The surface that this nanobody covered on ribosomal protein S18 acetylase RimI, from a Clostridiales bacterium, combined the side of a helix with neighboring strands and loops. It offered a mixture of acidic, aromatic and aliphatic side chains. All structures and binding changes described here were predicted by computation, and none was observed in an experiment.

Target sequence: MEEKFICKIASPEEMDRKWDYEIESNPSDRDNWITWKAEAISGRLSGVSLPYYGILDGNIICEATAFIRQDLLPDCRDVMDEHTAYLGAFRTVEAWRGRGYFSRLFSFMLEDLKQRGFTKFLLGVEPEETVNQSIYAHWGFTELVKSGTNTYPDGTVIRVDYYLKQ

Starting nanobody: QVQLQESGGGLVQAGGSLRLSCAGSGRFAEMYTPAWFRQAPGKEREFVSSITRDGGFTVYRDSVKGRFTIARDNAANAVYLQMNSLKPEDTAVYYCAARFLPKRDLYWGQGTQVTVSS

Modelled complex:
Amino acid sequence: MEEKFICKIASPEEMDRKWDYEIESNPSDRDNWITWKAEAISGRLSGVSLPYYGILDGNIICEATAFIRQDLLPDCRDVMDEHTAYLGAFRTVEAWRGRGYFSRLFSFMLEDLKQRGFTKFLLGVEPEETVNQSIYAHWGFTELVKSGTNTYPDGTVIRVDYYLKQ
Amino acid sequence: QVQLQESGGGLVQAGGSLRLSCAGSGRFAEMYTPAWFRQAPGKEREFVSSITRDGGFTVYRDSVKGRFTIARDNAANAVYLQMNSLKPEDTAVYYCAARFLPKRDLYWGQGTQVTVSS
């Protein structure tokens, strides 16, 4: 029996349901999730981001987001042009990990972005995320174009390596 | 160390108006989705309003919709909450919050008291 897995750009209604679930599932961090929801929906409605959902039998089981306005990405805008999409917000529901669903969603997203005129794809990974680095390299993200650090007002330093796929 | 500063609170009669301001300093000029929260005595902190980085999208708690307006002024590095038609139920400490980067925790101001007398 063939599974009913579809990939699509998320509707605002689907996003509202998904983000409300995240808020309810994270009560000790609710205020962070409320503002993350506002950011995500605003990006979808204004066209600065394209959230892609993988839906299995009506259930949202994975997601990825393309951020397509480089002027709103201060950490990596210097290595992007108008044909570069930044890919992030990758998630797969734990029960469905390791079964190839995210890879199918990822391929759908890249094909859709190519049809929209994007020829370059950028993502960031922390140096300690060696498993993710290997996965991304297998997907063709092999060109290190920037190694950066972000120092927050509280003195926290986060290191990110930015990889390009052409 | 918190570098967001609220101002504009005070005592006002029901039906009146106040304008809250939140000023960022240093690296807070690039705030991602600044927001207002409030906490009344004995209650949990609750979301009031937020505005996106580009200013094009606003969110309001249902109970303040149509009465409160959030706006941002990037030249002044500030976010405002215009509060009209105030009710005693709006009495609370109001907190400005923002994140510096999209996937990091909110940073909080110290709060400003709003008291609405009946």

Residues are numbered sequentially along each chain, without an antibody numbering scheme. At the start, the nanobody's framework residues F37, R45, F47 and W108 met the target helix around D31, I34 and T35, while F57 of CDR2 lay farther along it. CDR3 reached from that helix to the target's Y152 and P153. Each mutant was compared with the parent sequence, meaning the best design up to that point.

P102F, in CDR3, came out ahead in the prediction. The proline had made a backbone hydrogen bond to the target's W36. The phenylalanine made one to E39 instead and set its ring against the target's F67, L73 and Y86, probably exploiting a hydrophobic patch that proline could not reach. The pose shifted, and the nanobody's R27 gained a salt bridge to the target's D75. This mutant became the parent sequence.

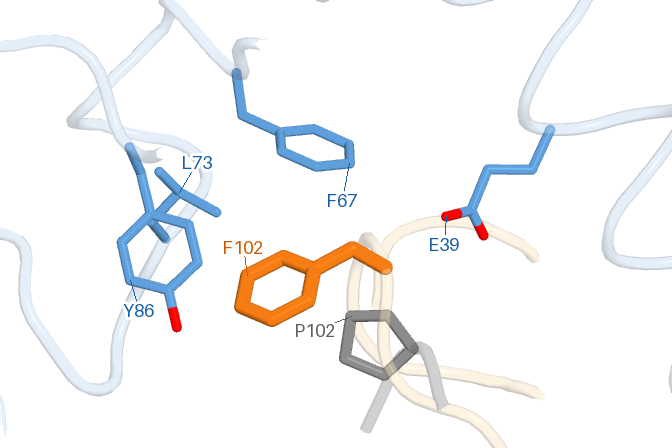
P102F is shown with target residues E39, F67, L73 and Y86, with the old side chain in gray, the new one in orange and the target's residues in blue. Here and below, any dashes link polar atoms that lie close in one sampled model; the text goes by what most predictions agree on, which may be fewer bonds.

F100Y, also in CDR3, ranked far worse. The phenylalanine had only grazed the target's E39 and P74, and the tyrosine found no lasting contact. The nanobody's L101 and F102 also lost their interactions with E39, suggesting that the added hydroxyl disturbed how the loop sat.

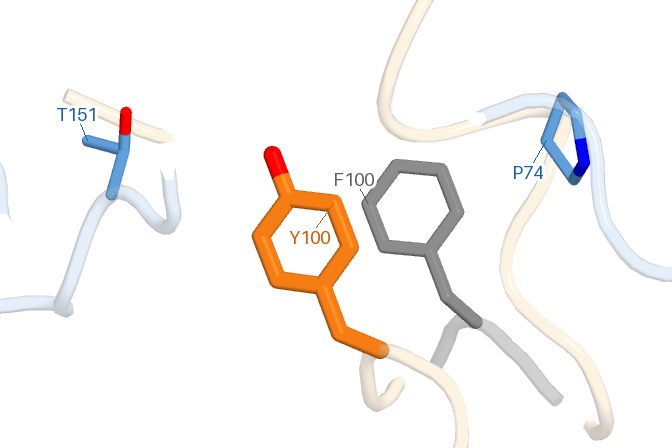
F100Y is shown with target residues P74 and T151.

With Y32K+R104L, predicted binding was much weaker. In CDR1, Y32 had rested on the target's E39 and L72, whereas the lysine formed salt bridges with E126 and E129 in a different pose. Position 104 in CDR3 made only glancing contact before and after. Neither edit could be blamed alone, but new salt bridges evidently did not guarantee a better design.

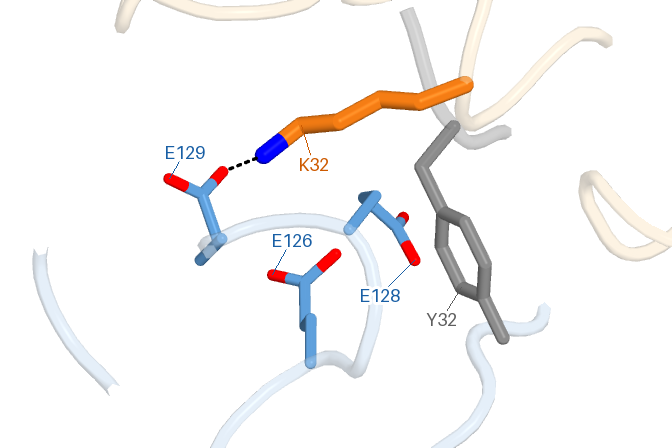
Y32K is shown with target residues E126, E128 and E129, with the old binder laid onto the new pose.

The CDR2 pair T52N+R53W was predicted to improve binding. Threonine and asparagine at 52 both merely brushed the target's S42. R53 had lacked a steady partner, but tryptophan lay against the target's R69 and L72, where a broad ring could cover nonpolar surface without bringing positive charge near an arginine. The nanobody's Y32 also gained a hydrogen bond to the target's S42. The tryptophan looked the likelier contributor, though it was not tested alone, and both edits entered the parent sequence.

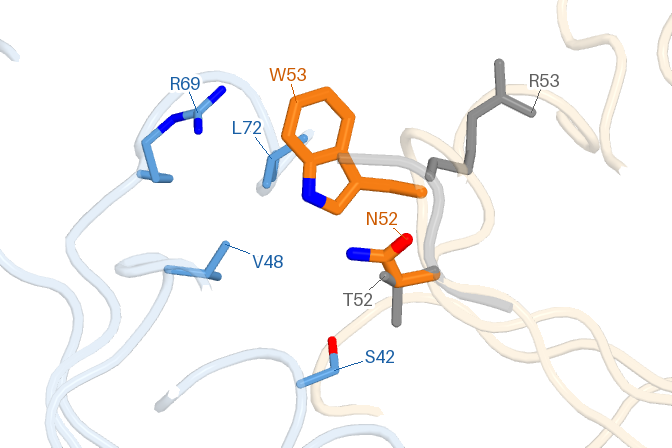
T52N+R53W is shown with target residues S42, V48, R69 and L72.

R27K, in CDR1, came out behind in the prediction. Arginine had formed a salt bridge with the target's D75, and lysine held no steady contact despite carrying the same charge. Arginine's longer reach and forked tip may have been needed to engage that aspartate.

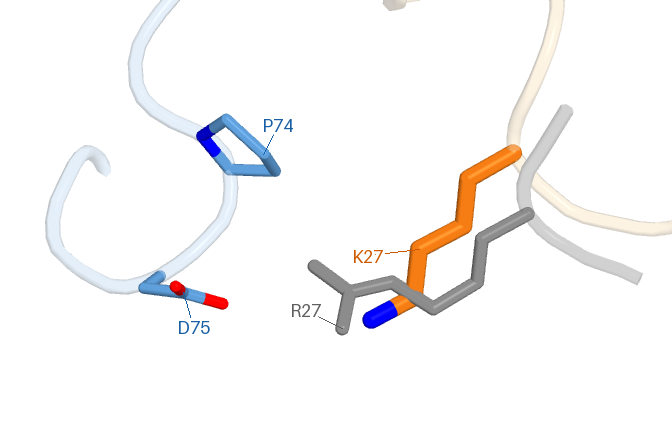
R27K is shown with target residues P74 and D75.

R27I+F57Y was predicted to impair binding severely. Isoleucine could not make the salt bridge to the target's D75, while tyrosine at 57 covered the same helix residues as phenylalanine, I41, S42 and L45. The backbone hydrogen bond from the nanobody's F102 to the target's E39 also disappeared. The missing salt bridge fitted the R27K result, but a cost from the tyrosine could not be excluded.

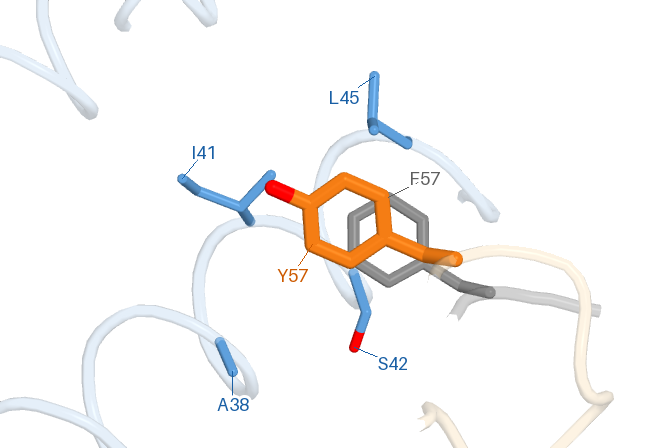
F57Y is shown with target residues A38, I41, S42 and L45.

F57H+Y107I ranked far worse than the parent sequence. The smaller, more polar histidine stayed on the target's S42 and L45 but lost I41. In CDR3, Y107 had hydrogen-bonded to the backbone of the target's T151 and leaned on P153, and isoleucine did neither. Either loss of ring contact could have mattered.

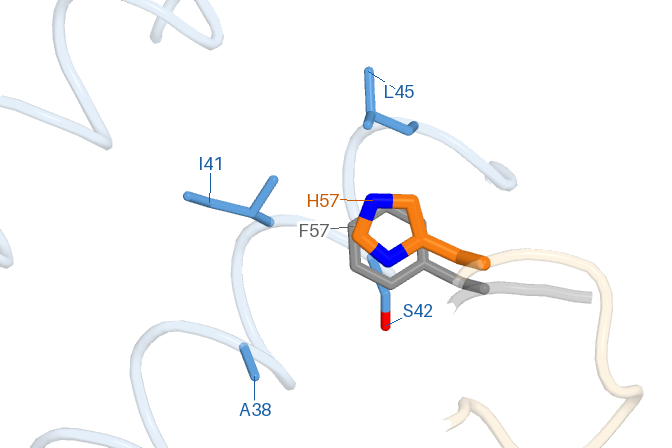
F57H is shown with target residues A38, I41, S42 and L45.

Y107F left predicted binding about the same. Phenylalanine gave up the hydrogen bond to the target's T151 but lay against Y152 and P153. This suggested that the hydroxyl was dispensable as long as a ring covered that surface. The parent sequence kept its tyrosine.

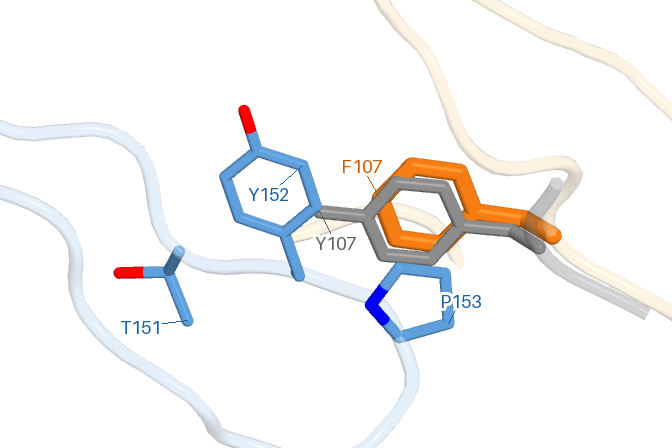
Y107F is shown with target residues T151, Y152 and P153.

F102K fell far behind in the prediction. The ring's contacts with the target's F67 and Y86 vanished, along with the backbone hydrogen bond to E39, and the lysine only skimmed I158 and V160. As the pose shifted, the nanobody's Y32 lost its hold on the target's E39, S42 and V48. A charged, flexible side chain seemed a poor match for the aromatic patch.

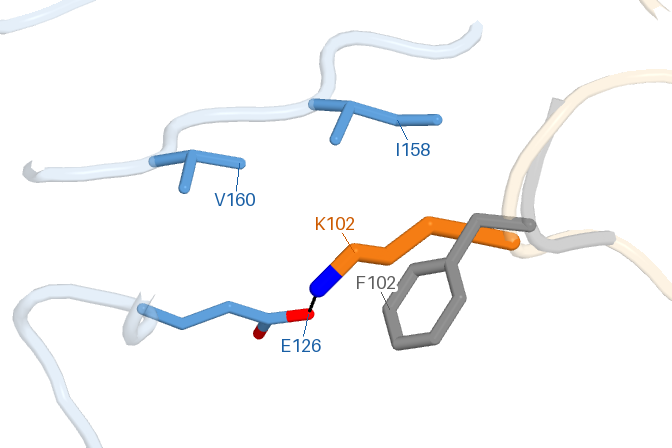
F102K is shown with target residues E126, I158 and V160, with the old binder laid onto the new pose.

Predicted binding was far weaker for R99Y, in CDR3. The arginine had hydrogen-bonded to the target's N32 and T35, lain along T35 and W36, and formed a salt bridge with E39. The mutant could not be placed reliably on the target, so its contacts were unknown. Tyrosine presumably could not replace that combination of charge, reach and hydrogen bonding.

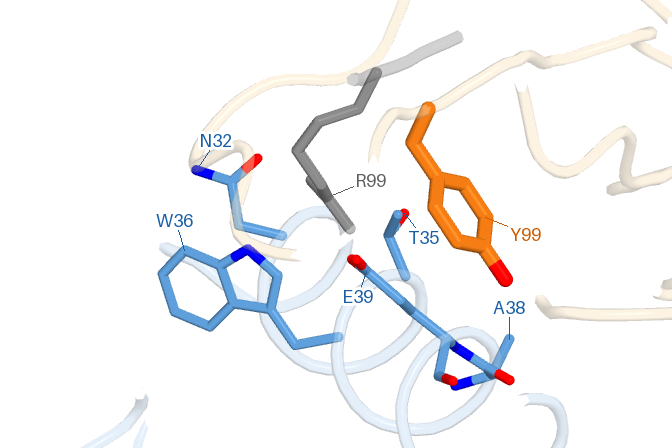
R99Y is shown with target residues N32, T35, W36, A38 and E39.

E30L+Y107H also ranked much worse. In CDR1, E30 had rested on the target's P74, but leucine made no steady contact. Histidine at 107 kept the target's P153 and lost the hydrogen bond to T151. Since Y107F had tolerated losing that bond, the cause might have been the leucine, histidine's smaller polar ring, or both.

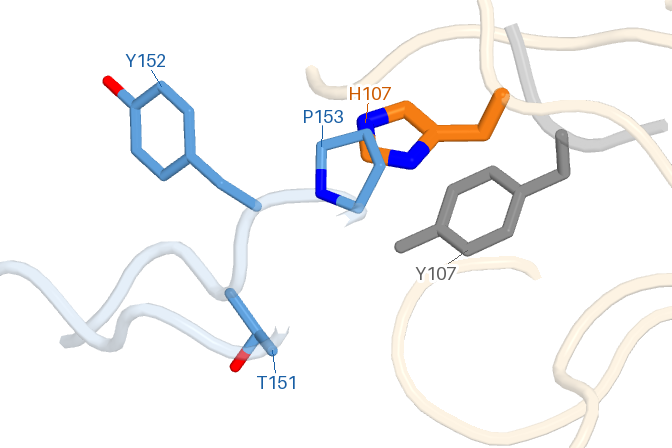
Y107H is shown with target residues T151, Y152 and P153.

Y32L was predicted to impair binding greatly. Tyrosine had lain across the target's E39 and V48 while hydrogen-bonding to S42, and leucine preserved none of this. Hydrophobicity alone thus appeared insufficient at a site suited to a long ring with a polar tip.

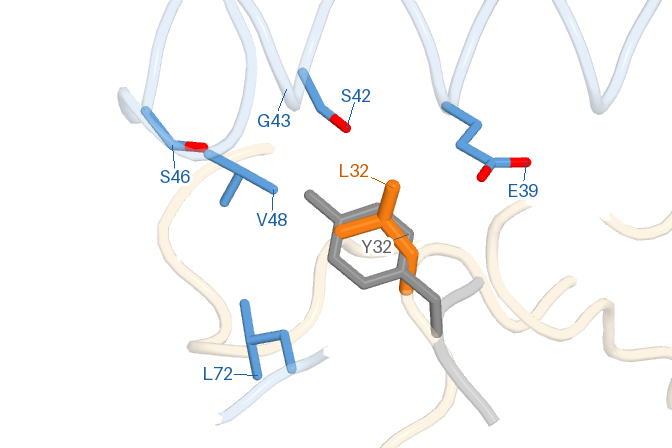
Y32L is shown with target residues E39, S42, G43, S46, V48 and L72.

P34A, in CDR1, ranked better. Neither proline nor alanine was in steady contact with the target, so the contacts did not explain the gain. Releasing proline's backbone constraint may have helped the nearby loop settle. The edit was carried into the parent sequence.

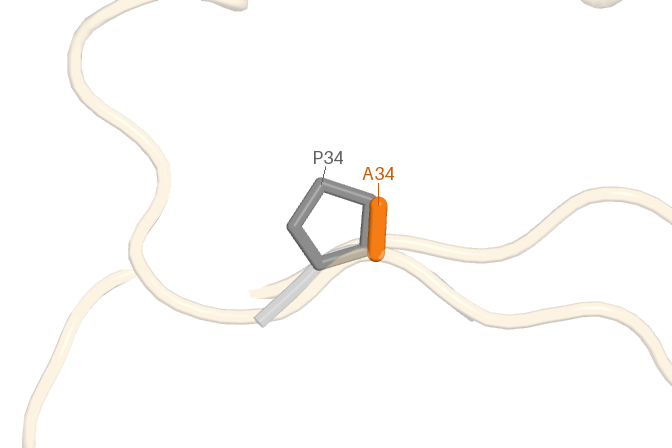
P34A is shown, with no target residue close enough to be drawn.

The CDR3 pair L101Y+K103D came out about level in the prediction. Leucine had nestled among the target's E39, V48, F67, L72 and L73. Tyrosine lost L72 and L73 but added hydrogen bonds to the target's S49 and the backbone of E39. Aspartate at 103 kept the backbone hydrogen bond to the target's W36, while giving up lysine's salt bridge to D75 and hydrogen bond to N150. Gains and losses may have canceled, and neither edit was kept.

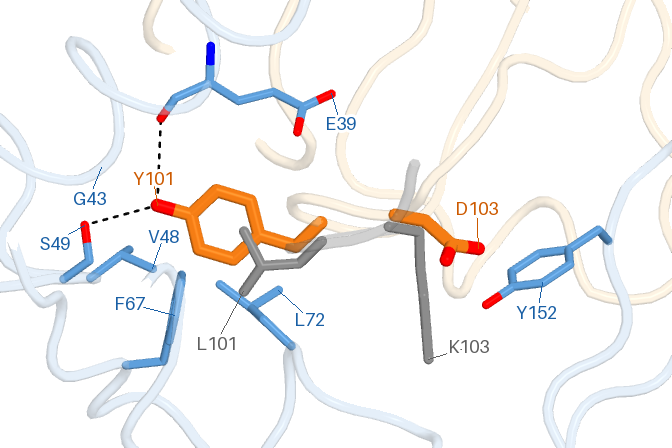
L101Y+K103D is shown with target residues E39, G43, V48, S49, F67, L72 and Y152.

R104P made little difference to predicted binding. Arginine had been in only marginal contact with the target's N32 and W36. Proline settled against the target's Y152, while the nanobody's E30 lost contact with P74. The position seemed to contribute little with either residue, and the parent sequence stayed as it was.

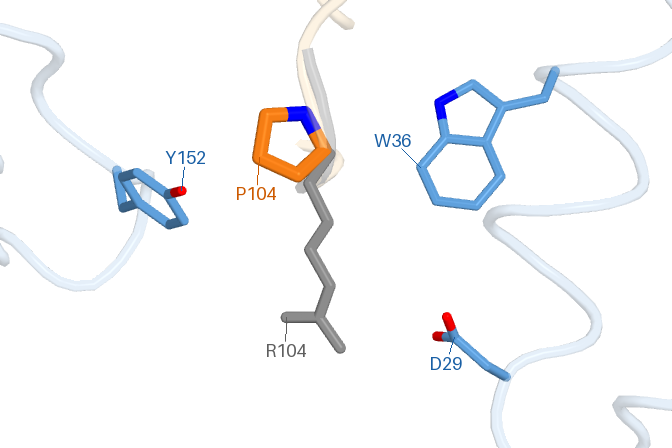
R104P is shown with target residues D29, W36 and Y152.

The best design overall was therefore P34A+T52N+R53W+P102F. Its predicted binding was far stronger than that of the starting nanobody, and its interface was modelled with confidence.

Final nanobody: QVQLQESGGGLVQAGGSLRLSCAGSGRFAEMYTAAWFRQAPGKEREFVSSINWDGGFTVYRDSVKGRFTIARDNAANAVYLQMNSLKPEDTAVYYCAARFLFKRDLYWGQGTQVTVSS

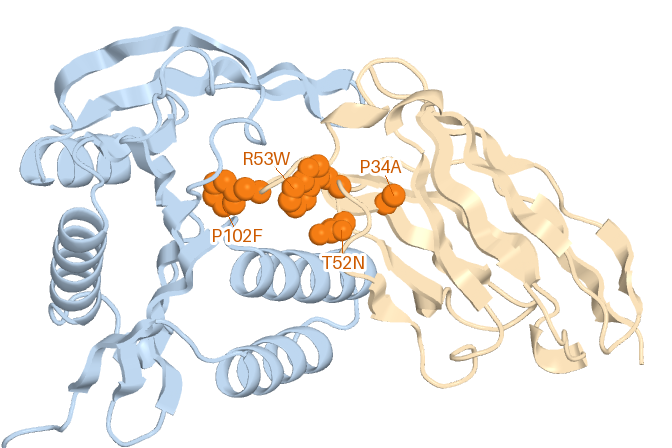
The whole final complex is shown with the target in pale blue, the binder in pale orange and the side chains that differ from the start as orange spheres.

For this target, the predictions favored aromatic cover of its nonpolar patches, supported by well-placed arginines. The clearest preferences in the nanobody were phenylalanine at 102 against the target's F67 and Y86, tyrosine at 32 across E39, S42 and V48, arginine at 99 on the helix, and arginine at 27 beside D75. The nanobody's 107 accepted tyrosine or phenylalanine over the target's P153, and its 34 did better as alanine than as proline. Tryptophan at 53, phenylalanine at 57 and leucine at 101 covered further hydrophobic surface, although their separate contributions were never isolated.

The predictions argued against putting lysine at nanobody position 102, trading the ring at 32 for leucine, or replacing the arginine at 99 with tyrosine. They also disfavored the seemingly mild R27K and F100Y. Several of the poorer mutants lost contacts between CDR3 and the target's E39, even when edited elsewhere, so the modelled interface appeared to reward keeping that loop seated against the helix.